The starting design is a 115-residue nanobody, modelled with all three CDR loops against the helices and strands of its target, a PIG-L family deacetylase from unclassified Candidatus Latescibacteria.

Target: MKIEDLVDRVLVFAAHPDDEIIGCGGTLARLSEAGKAVYVATYTYGATAARSKEEQDKMKQRRKKETEVTDKILGVKERVILDKPSQGVTNDRQTYQETIRLIRYYKPDLILTHSKDTHKDHNAIKGIVPGAAYQAAEEIMEKELGKRWHTPNVWLFEIIRGFGEYSFCVDITNTFEKKVEAMKAQVSQQRTDFLSGLIQRITGRAVIRGADIGVKYAEAFKKIDTYPTPL

Starting nanobody: EVQLVESGGGLVQTGDSLRLSCAASGSISDFLFTAWFRQAPGKQRELVARVILETTIEYADFAKVRFTISRDTAKQTVYLQMSSLRPEDTAVYYCAVRGDGQIYWGQGTQVTVSS

Backbone model:
């Protein structure tokens, strides 16, 4: 069964604008090419350490423009940026409720988000999104947070720390070039020696995951059982 | 169907302040965003400011210092406070909300800033 047969609307929750490219960019492009609605919510602009507020604002605008380019490449229909401080995303009531409101607004049949990782923003979001997806399906605070919505599929993607165990892979052979193109469009992320090897790392991981399922390139995911469906 | 009615536009002089209002027929808390856009003659419609999920405010660069978006949820109204107005702010200003998979637009209100 192909992923396109299971999904009409995908909603990604990512900490920083490039996380969704690294974690699931090939999958997003594949769904978009199949005519599915792809939405992305990022909690931050990814504008890290700056010497002044003015420099930080310039970085936010630069990252926003880069994201508009990558959204066109991957076929993202709409992106929402919540402007949380980079390295300051926390598992708090406001962020939790915002996540529920986004789920209820977009009504996804698939949510993609972070697995446990070394970055504190990634771990905060991992701590928020599965619970928010569960709560979004409950008849709770509908006047304040929108009409309830059940998302049948919640999958975690890998970024920094690769999976030791995962549930399945998605074949991205036909969209891997779009994943790389989108990553290269993050020009502000390409200027250090740390980032010069990023294309090599995402390529190597995609090859390894592809080999696991007998294709050239793949992306791995963990499935979460977030809500039992009553019979 | 969402109905949006703007008011508060008019002719003002450089340096003046003006407050635009947008009354919504539904609950503004239900929208992904509530926003102001503007369109000057011969130009494309552009974002001025928006409130996302009642908590996140985004301003266009030209508006960051001089304009303030706000909301009154009891009156279902969105405001745009404009100060230190300049001739280049001359445009039709549109209220917009994002709901039900689409953007709803008001009819617009003209703001004209004379030198």

Residues are numbered sequentially along each chain, without an antibody numbering scheme. The binder's Leu32 rests against target Val80 and Tyr105, and its Leu53 against target Glu98, Arg101 and Leu102. Binder Glu54, Glu58 and Arg98 form salt bridges with target Arg101, Lys64 and Glu78, respectively. All structures and binding effects here are computed estimates that still need testing in the lab.

## Alanine at 55

In CDR2, binder Thr55 lies against target Gln94 and hydrogen-bonds to Glu98. Is the threonine 55 to alanine candidate predicted to be the better binder?

Yes, and it becomes the running best. Alanine only grazes those residues, while binder Arg71 now sits near the similarly charged target Arg101. These contacts do not explain the gain.

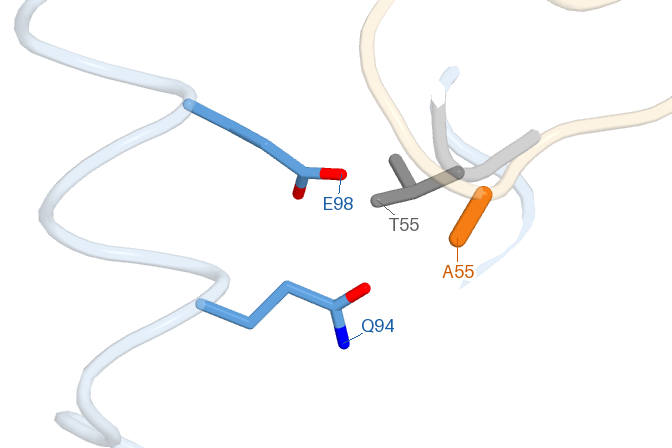
Threonine 55 to alanine beside target Gln94 and Glu98, with the old side chain gray, the new one orange and target residues blue. Throughout, dashed lines are the polar contacts of just the one model drawn; the discussion ignores those that don't recur across predictions.

## Mutations across CDR1 and CDR3

This candidate combines aspartate 30 to asparagine, phenylalanine 31 to asparagine, leucine 32 to glycine and arginine 98 to leucine. Binder Asp30 skims the target, Phe31 makes a backbone hydrogen bond to target Arg101, Leu32 covers target Val80 and Tyr105, and Arg98 pairs with target Glu78. Would binding be unaffected?

No, predicted binding drops sharply, and no reliable pose emerges. Losing both a hydrophobic contact and a salt bridge is a plausible cause, though no single mutation can be blamed.

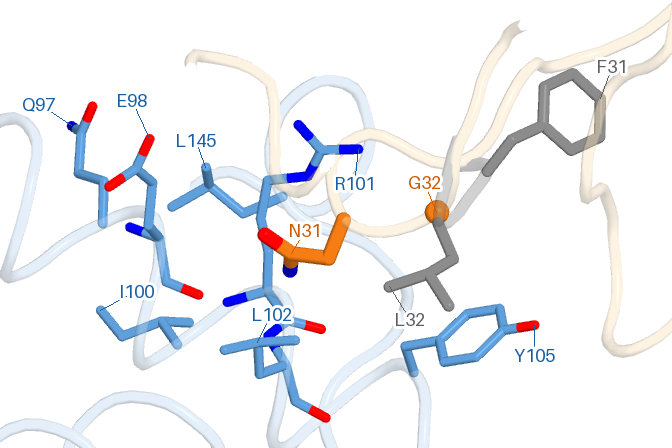
Leucine 32 to glycine and phenylalanine 31 to asparagine, overlaid on the earlier pose near target Arg101, Leu102 and Tyr105.

## Arginine at 101

Binder Gly101, in CDR3, brushes target Tyr105. Is glycine 101 to arginine enhancing, neutral or detrimental?

Strongly detrimental in the prediction, which cannot place the binder with confidence. A positive charge near target Arg9 may be hard to accommodate with the loops as they stand.

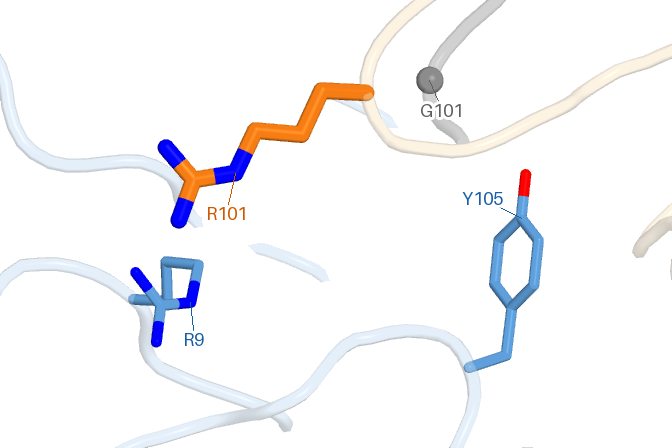
Binder glycine 101 to arginine, with target Arg9 and Tyr105.

## Phenylalanine at 53

Binder Leu53, in CDR2, nestles against target Glu98, Arg101 and Leu102. What does leucine 53 to phenylalanine do to the strength of the complex?

It greatly weakens the modelled complex and leaves the pose uncertain. Phenylalanine is also hydrophobic, but its broad, rigid ring probably fits this helix surface poorly.

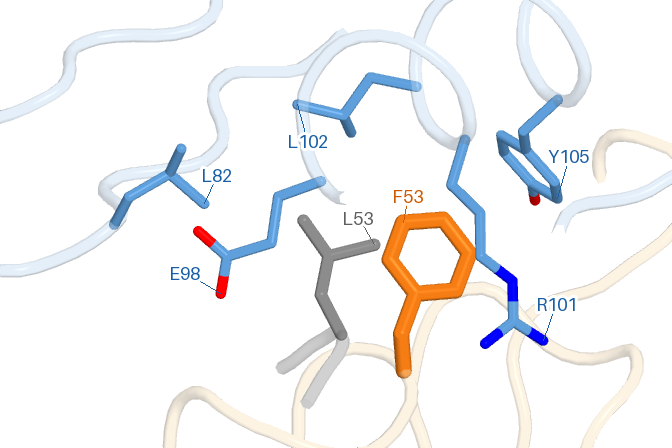
Leucine 53 to phenylalanine among target Leu82, Glu98, Arg101, Leu102 and Tyr105.

## Aspartate at 53

Leucine 53 to aspartate puts a short, charged side chain at the same contact. Does it weaken binding?

Yes, predicted binding falls steeply, with no dependable pose. Aspartate likely gives up the nonpolar contact with target Leu102 while bringing negative charge close to target Glu98.

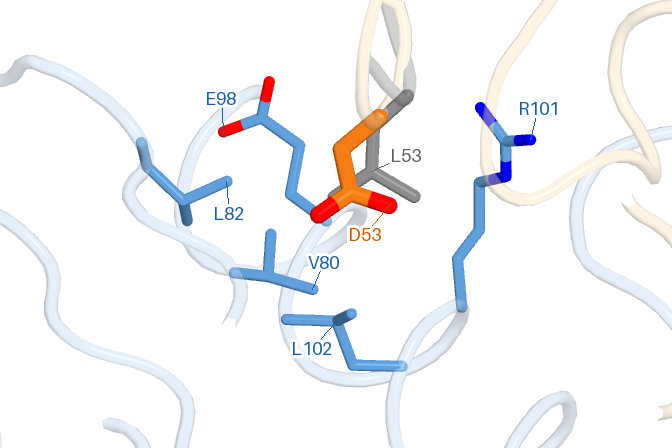
Leucine 53 to aspartate, overlaid on the earlier pose beside target Glu98, Arg101 and Leu102.

## Methionine at 53

Leucine 53 to methionine offers that same target helix a flexible, unbranched hydrophobic chain. Is binding stronger or weaker?

Much weaker, by prediction, and the binder has no settled placement. Together, the substitutions here suggest that leucine's compact, branched shape matters as well as its hydrophobicity.

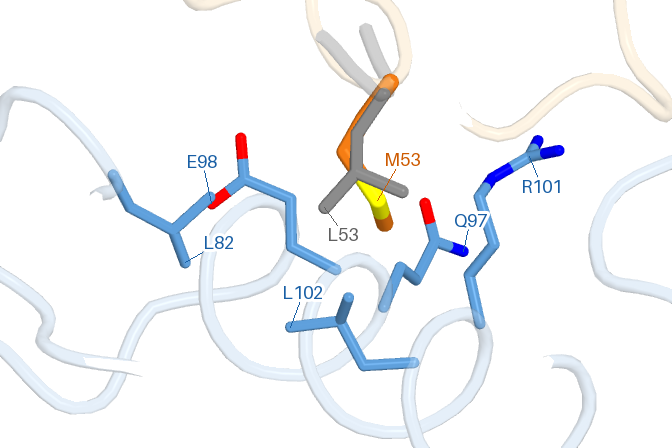
Leucine 53 to methionine near target Leu82, Glu98, Arg101 and Leu102.

## Mutations across CDR1 and CDR2

Next come serine 27 to aspartate, leucine 32 to tryptophan, glutamate 54 to tyrosine and threonine 56 to alanine. In the running best, Ser27 grazes target Lys143, Leu32 meets target Val80 and Tyr105, and Glu54 now only skims the area around target Arg101. Binder Thr56 rests on target Leu82 and hydrogen-bonds to its backbone. Is this candidate predicted to bind better?

No, far worse, and without a trustworthy pose. Crowding by the aromatic rings or loss of the threonine's hydrogen bond could contribute, but the effects cannot be separated.

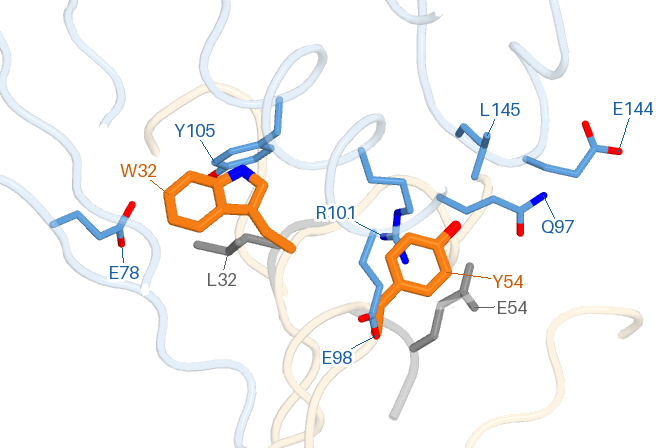
Leucine 32 to tryptophan and glutamate 54 to tyrosine, overlaid on the earlier pose near target Glu98, Arg101 and Tyr105.

## Tryptophan at 31

Binder Phe31 hydrogen-bonds to target Arg101 through its backbone. Is it true that phenylalanine 31 to tryptophan would leave binding unaffected?

No, binding is expected to drop, and the pose becomes unclear. The backbone contact alone does not explain this, but the larger ring may alter the shape of CDR1.

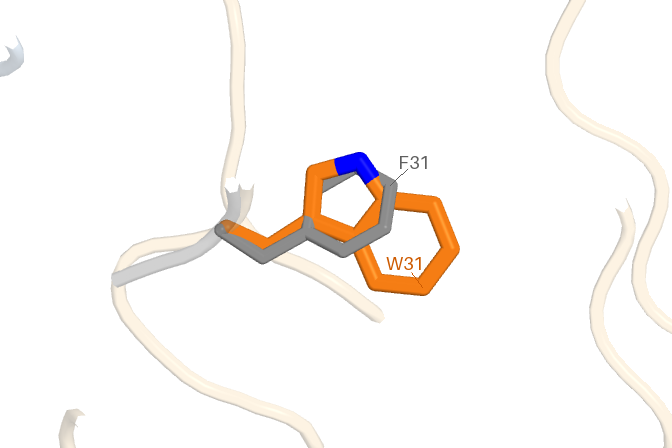
Phenylalanine 31 to tryptophan, with no target residue close enough to be drawn.

## Aspartate at 54

Binder Glu54 lightly touches target Gln94, Glu98, Arg101 and Leu145. Does glutamate 54 to aspartate count as enhancing, neutral or detrimental?

Detrimental to computed affinity, with no firm pose to inspect. The charge is unchanged, so the shorter reach may be a handicap in this version of the binder.

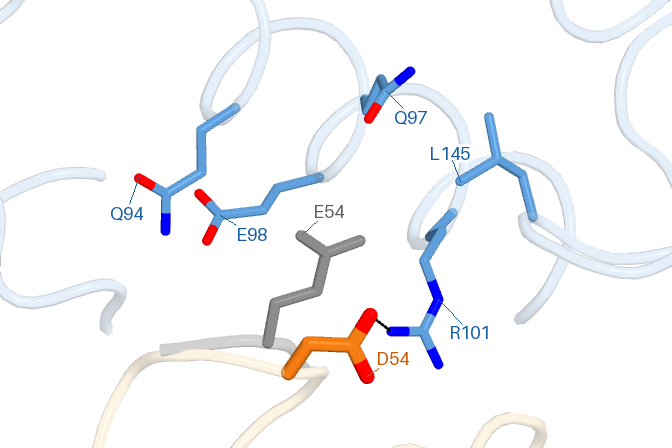
Glutamate 54 to aspartate beside target Gln94, Glu98, Arg101 and Leu145.

## Lysine at 98

In CDR3, binder Arg98 forms a salt bridge with target Glu78. What does arginine 98 to lysine do to the complex?

It is predicted to strengthen it, and Lys98 joins Ala55 in the running best. The salt bridge survives. Lysine's smaller charged tip may fit more easily, although the contacts show no clear reason for the gain.

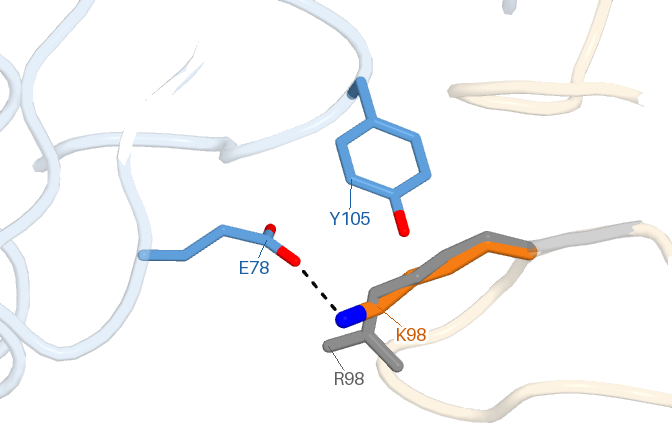
Arginine 98 to lysine, with target Glu78 and Tyr105.

## Serine at 98

The binder's new Lys98 pairs with target Glu78. Does lysine 98 to serine weaken binding?

Yes, the predicted loss is large, and no convincing pose remains. Serine is short and neutral, so the likely cost is the salt bridge that both arginine and lysine can make.

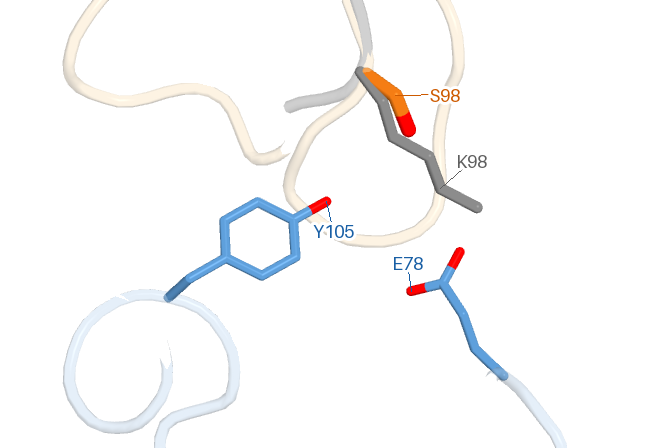
Lysine 98 to serine, overlaid on the earlier pose near target Glu78 and Tyr105.

## Glutamine at 58

Binder Glu58 makes a salt bridge with target Lys64. Which word fits binding after glutamate 58 to glutamine, stronger or weaker?

Weaker, by a wide computed margin, with the placement in doubt. Glutamine keeps nearly the same size and shape, which points to the negative charge as the important feature.

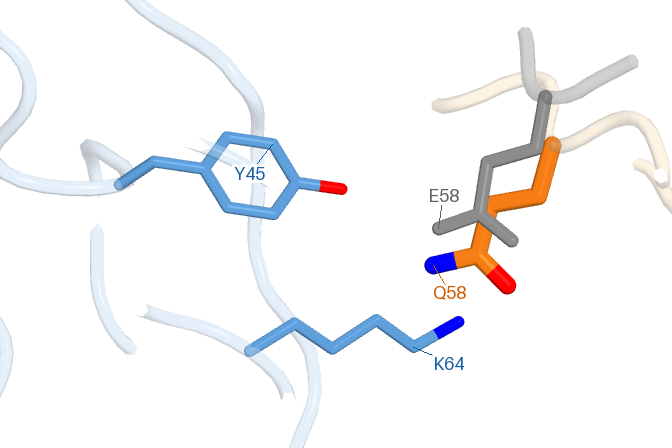
Glutamate 58 to glutamine beside target Tyr45 and Lys64.

## Alanine at 99

Binder Gly99 makes only glancing contact with target Tyr105. Is the glycine 99 to alanine candidate predicted to be the better binder?

Yes, and Ala99 is carried into the running best. Its own contact stays light, but binder Ile28 gains a backbone hydrogen bond to target Arg101, and binder Glu54 settles against target Glu98. Alanine restricts the backbone more than glycine does, so it may steady CDR3 and help seat the other loops.

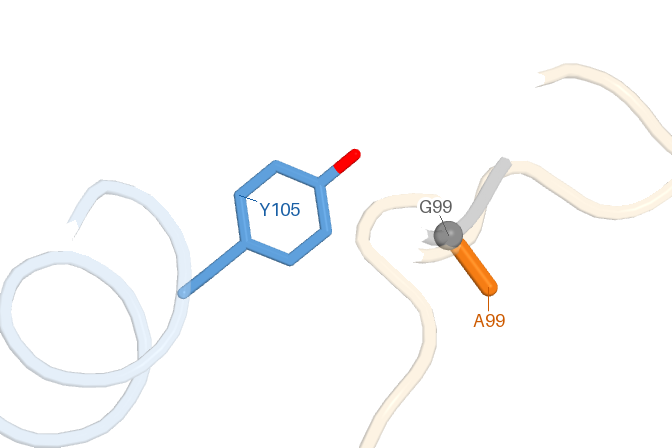
Glycine 99 to alanine next to target Tyr105.

## Asparagine at 52

Binder Ile52 only skims target Val80, Ile81 and Leu82. Would isoleucine 52 to asparagine leave binding unaffected?

No, modelled binding falls heavily, and the pose is unresolved. A polar amide may suit this nonpolar stretch poorly, or isoleucine may help hold the neighboring binder Leu53 in place.

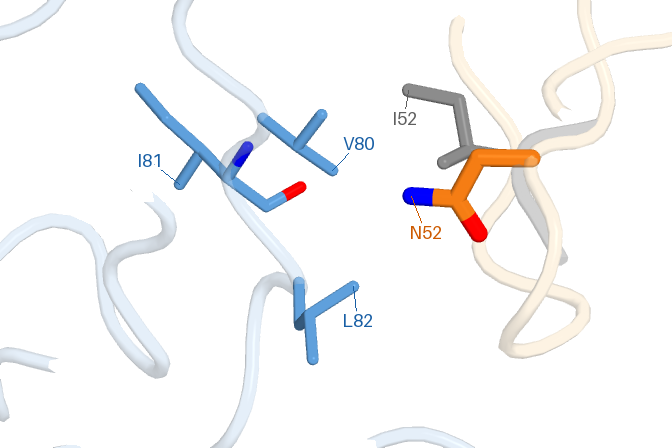
Isoleucine 52 to asparagine, overlaid on the earlier pose along target Val80, Ile81 and Leu82.

## Aspartate at 29

Binder Ser29 makes a backbone hydrogen bond to target Arg101, hydrogen-bonds to the backbone of target Lys143 and leans on Glu144. Is serine 29 to aspartate enhancing, neutral or detrimental?

Severely detrimental to predicted affinity, with no reliable pose. Aspartate cannot donate a hydrogen bond as serine's hydroxyl does, and target Glu144 may repel it.

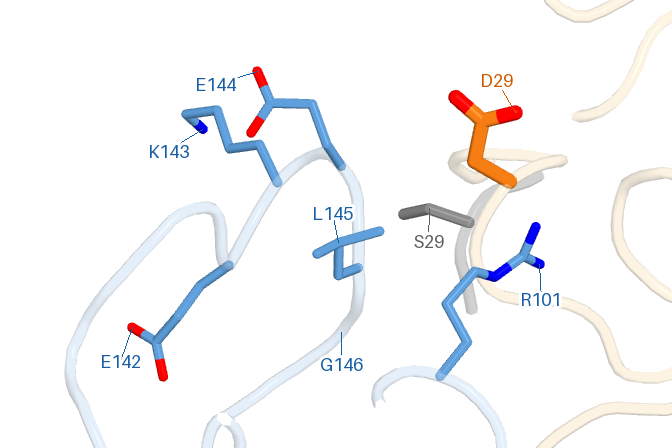
Serine 29 to aspartate, overlaid on the earlier pose near target Arg101, Lys143 and Glu144.

## Glutamate at 29

Serine 29 to glutamate puts a longer acid where the serine meets target Lys143 and Glu144. What does that do to the strength of the complex?

It weakens the computed complex greatly, again leaving the pose undetermined. Both acids fare badly, suggesting that charge or bulk is unwelcome here.

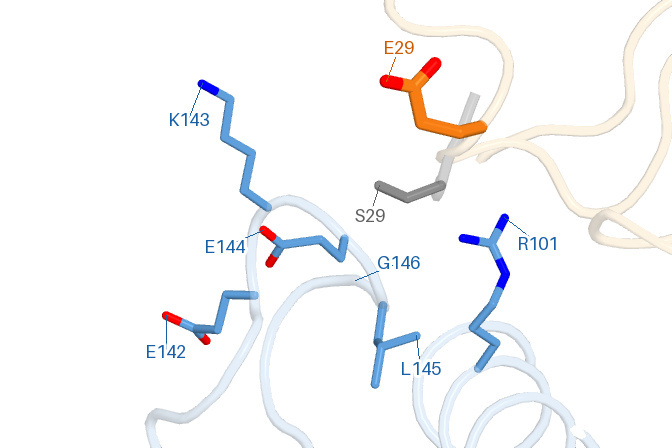
Serine 29 to glutamate beside target Arg101, Glu142, Lys143 and Glu144.

## Mutations across all three loops

This candidate combines aspartate 30 to asparagine, glutamate 54 to aspartate, alanine 55 back to threonine and glycine 101 to arginine. Binder Asp30 grazes target Arg101, Tyr105 and Gly146, while binder Glu54 lies against target Glu98 and pairs with target Arg101. Binder Ala55 brushes target Gln94 and Glu98, and binder Gly101 now makes a backbone hydrogen bond to target Tyr105. Does the combination weaken binding?

No, predicted binding strengthens, and this becomes the running best. Binder Asn30 fits against target Tyr105 and Gly146, and binder Asp54 keeps the salt bridge. The restored Thr55 rests on target Gln94 and Glu98, hydrogen-bonding to the latter. The binder's Arg101 keeps the backbone bond and lies against target Tyr105, despite the like charge of target Arg9 nearby. Binder Ile28 and Ser29 lose their hydrogen bonds to the target.

Binder Asp54 and Arg101 each lower predicted binding when tried alone in an earlier design. Their effects seem to depend on the surrounding sequence, and no single mutation can take the credit.

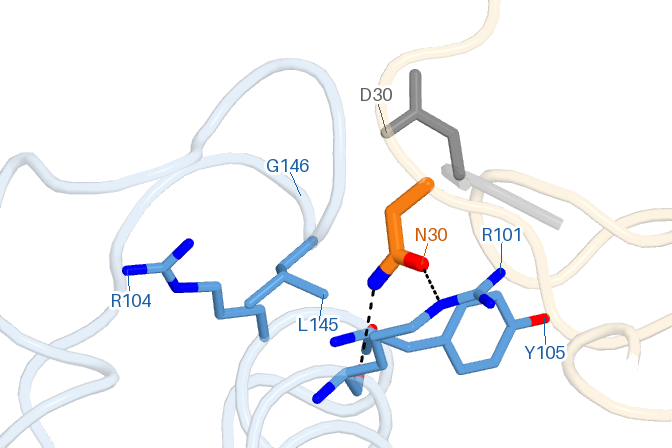
Aspartate 30 to asparagine near target Arg101, Arg104, Tyr105 and Gly146.

## What the target wants

That candidate is the best overall, predicted to bind far better than the start, with moderate confidence in its interface. It carries Asn30, Asp54, Lys98, Ala99 and Arg101, with position 55 back at threonine.

Final nanobody: EVQLVESGGGLVQTGDSLRLSCAASGSISNFLFTAWFRQAPGKQRELVARVILDTTIEYADFAKVRFTISRDTAKQTVYLQMSSLRPEDTAVYYCAVKADRQIYWGQGTQVTVSS

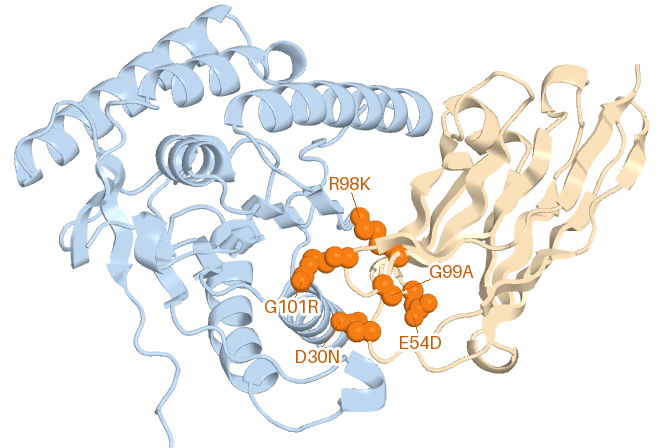
The final complex, with the target pale blue, the binder pale orange and side chains that differ from the start as orange spheres.

The predictions favor a closely fitted hydrophobic center: binder Leu53 against the target helix bearing Glu98, Arg101 and Leu102, with binder Ile52 alongside and Leu32 over target Val80 and Tyr105. Around it they favor complementary charges, with binder Glu58 facing target Lys64, binder Lys98 facing target Glu78 and an acid at binder position 54 facing target Arg101.

Hydrogen bonds complete the modelled interface, from the backbones of binder Phe31 and Leu53 to target Arg101 and from binder Thr56 to target Leu82. Alanine is favored over glycine at binder position 99, while the final residues at 30, 54, 55 and 101 are supported only as a set.

On the binder, the predictions argue against replacing Leu53, neutralizing 58 or 98, placing acids at 29, putting asparagine at 52 or enlarging 31 to tryptophan. They also suggest that a mutation disfavored alone can deserve another try once the rest of the binder has changed.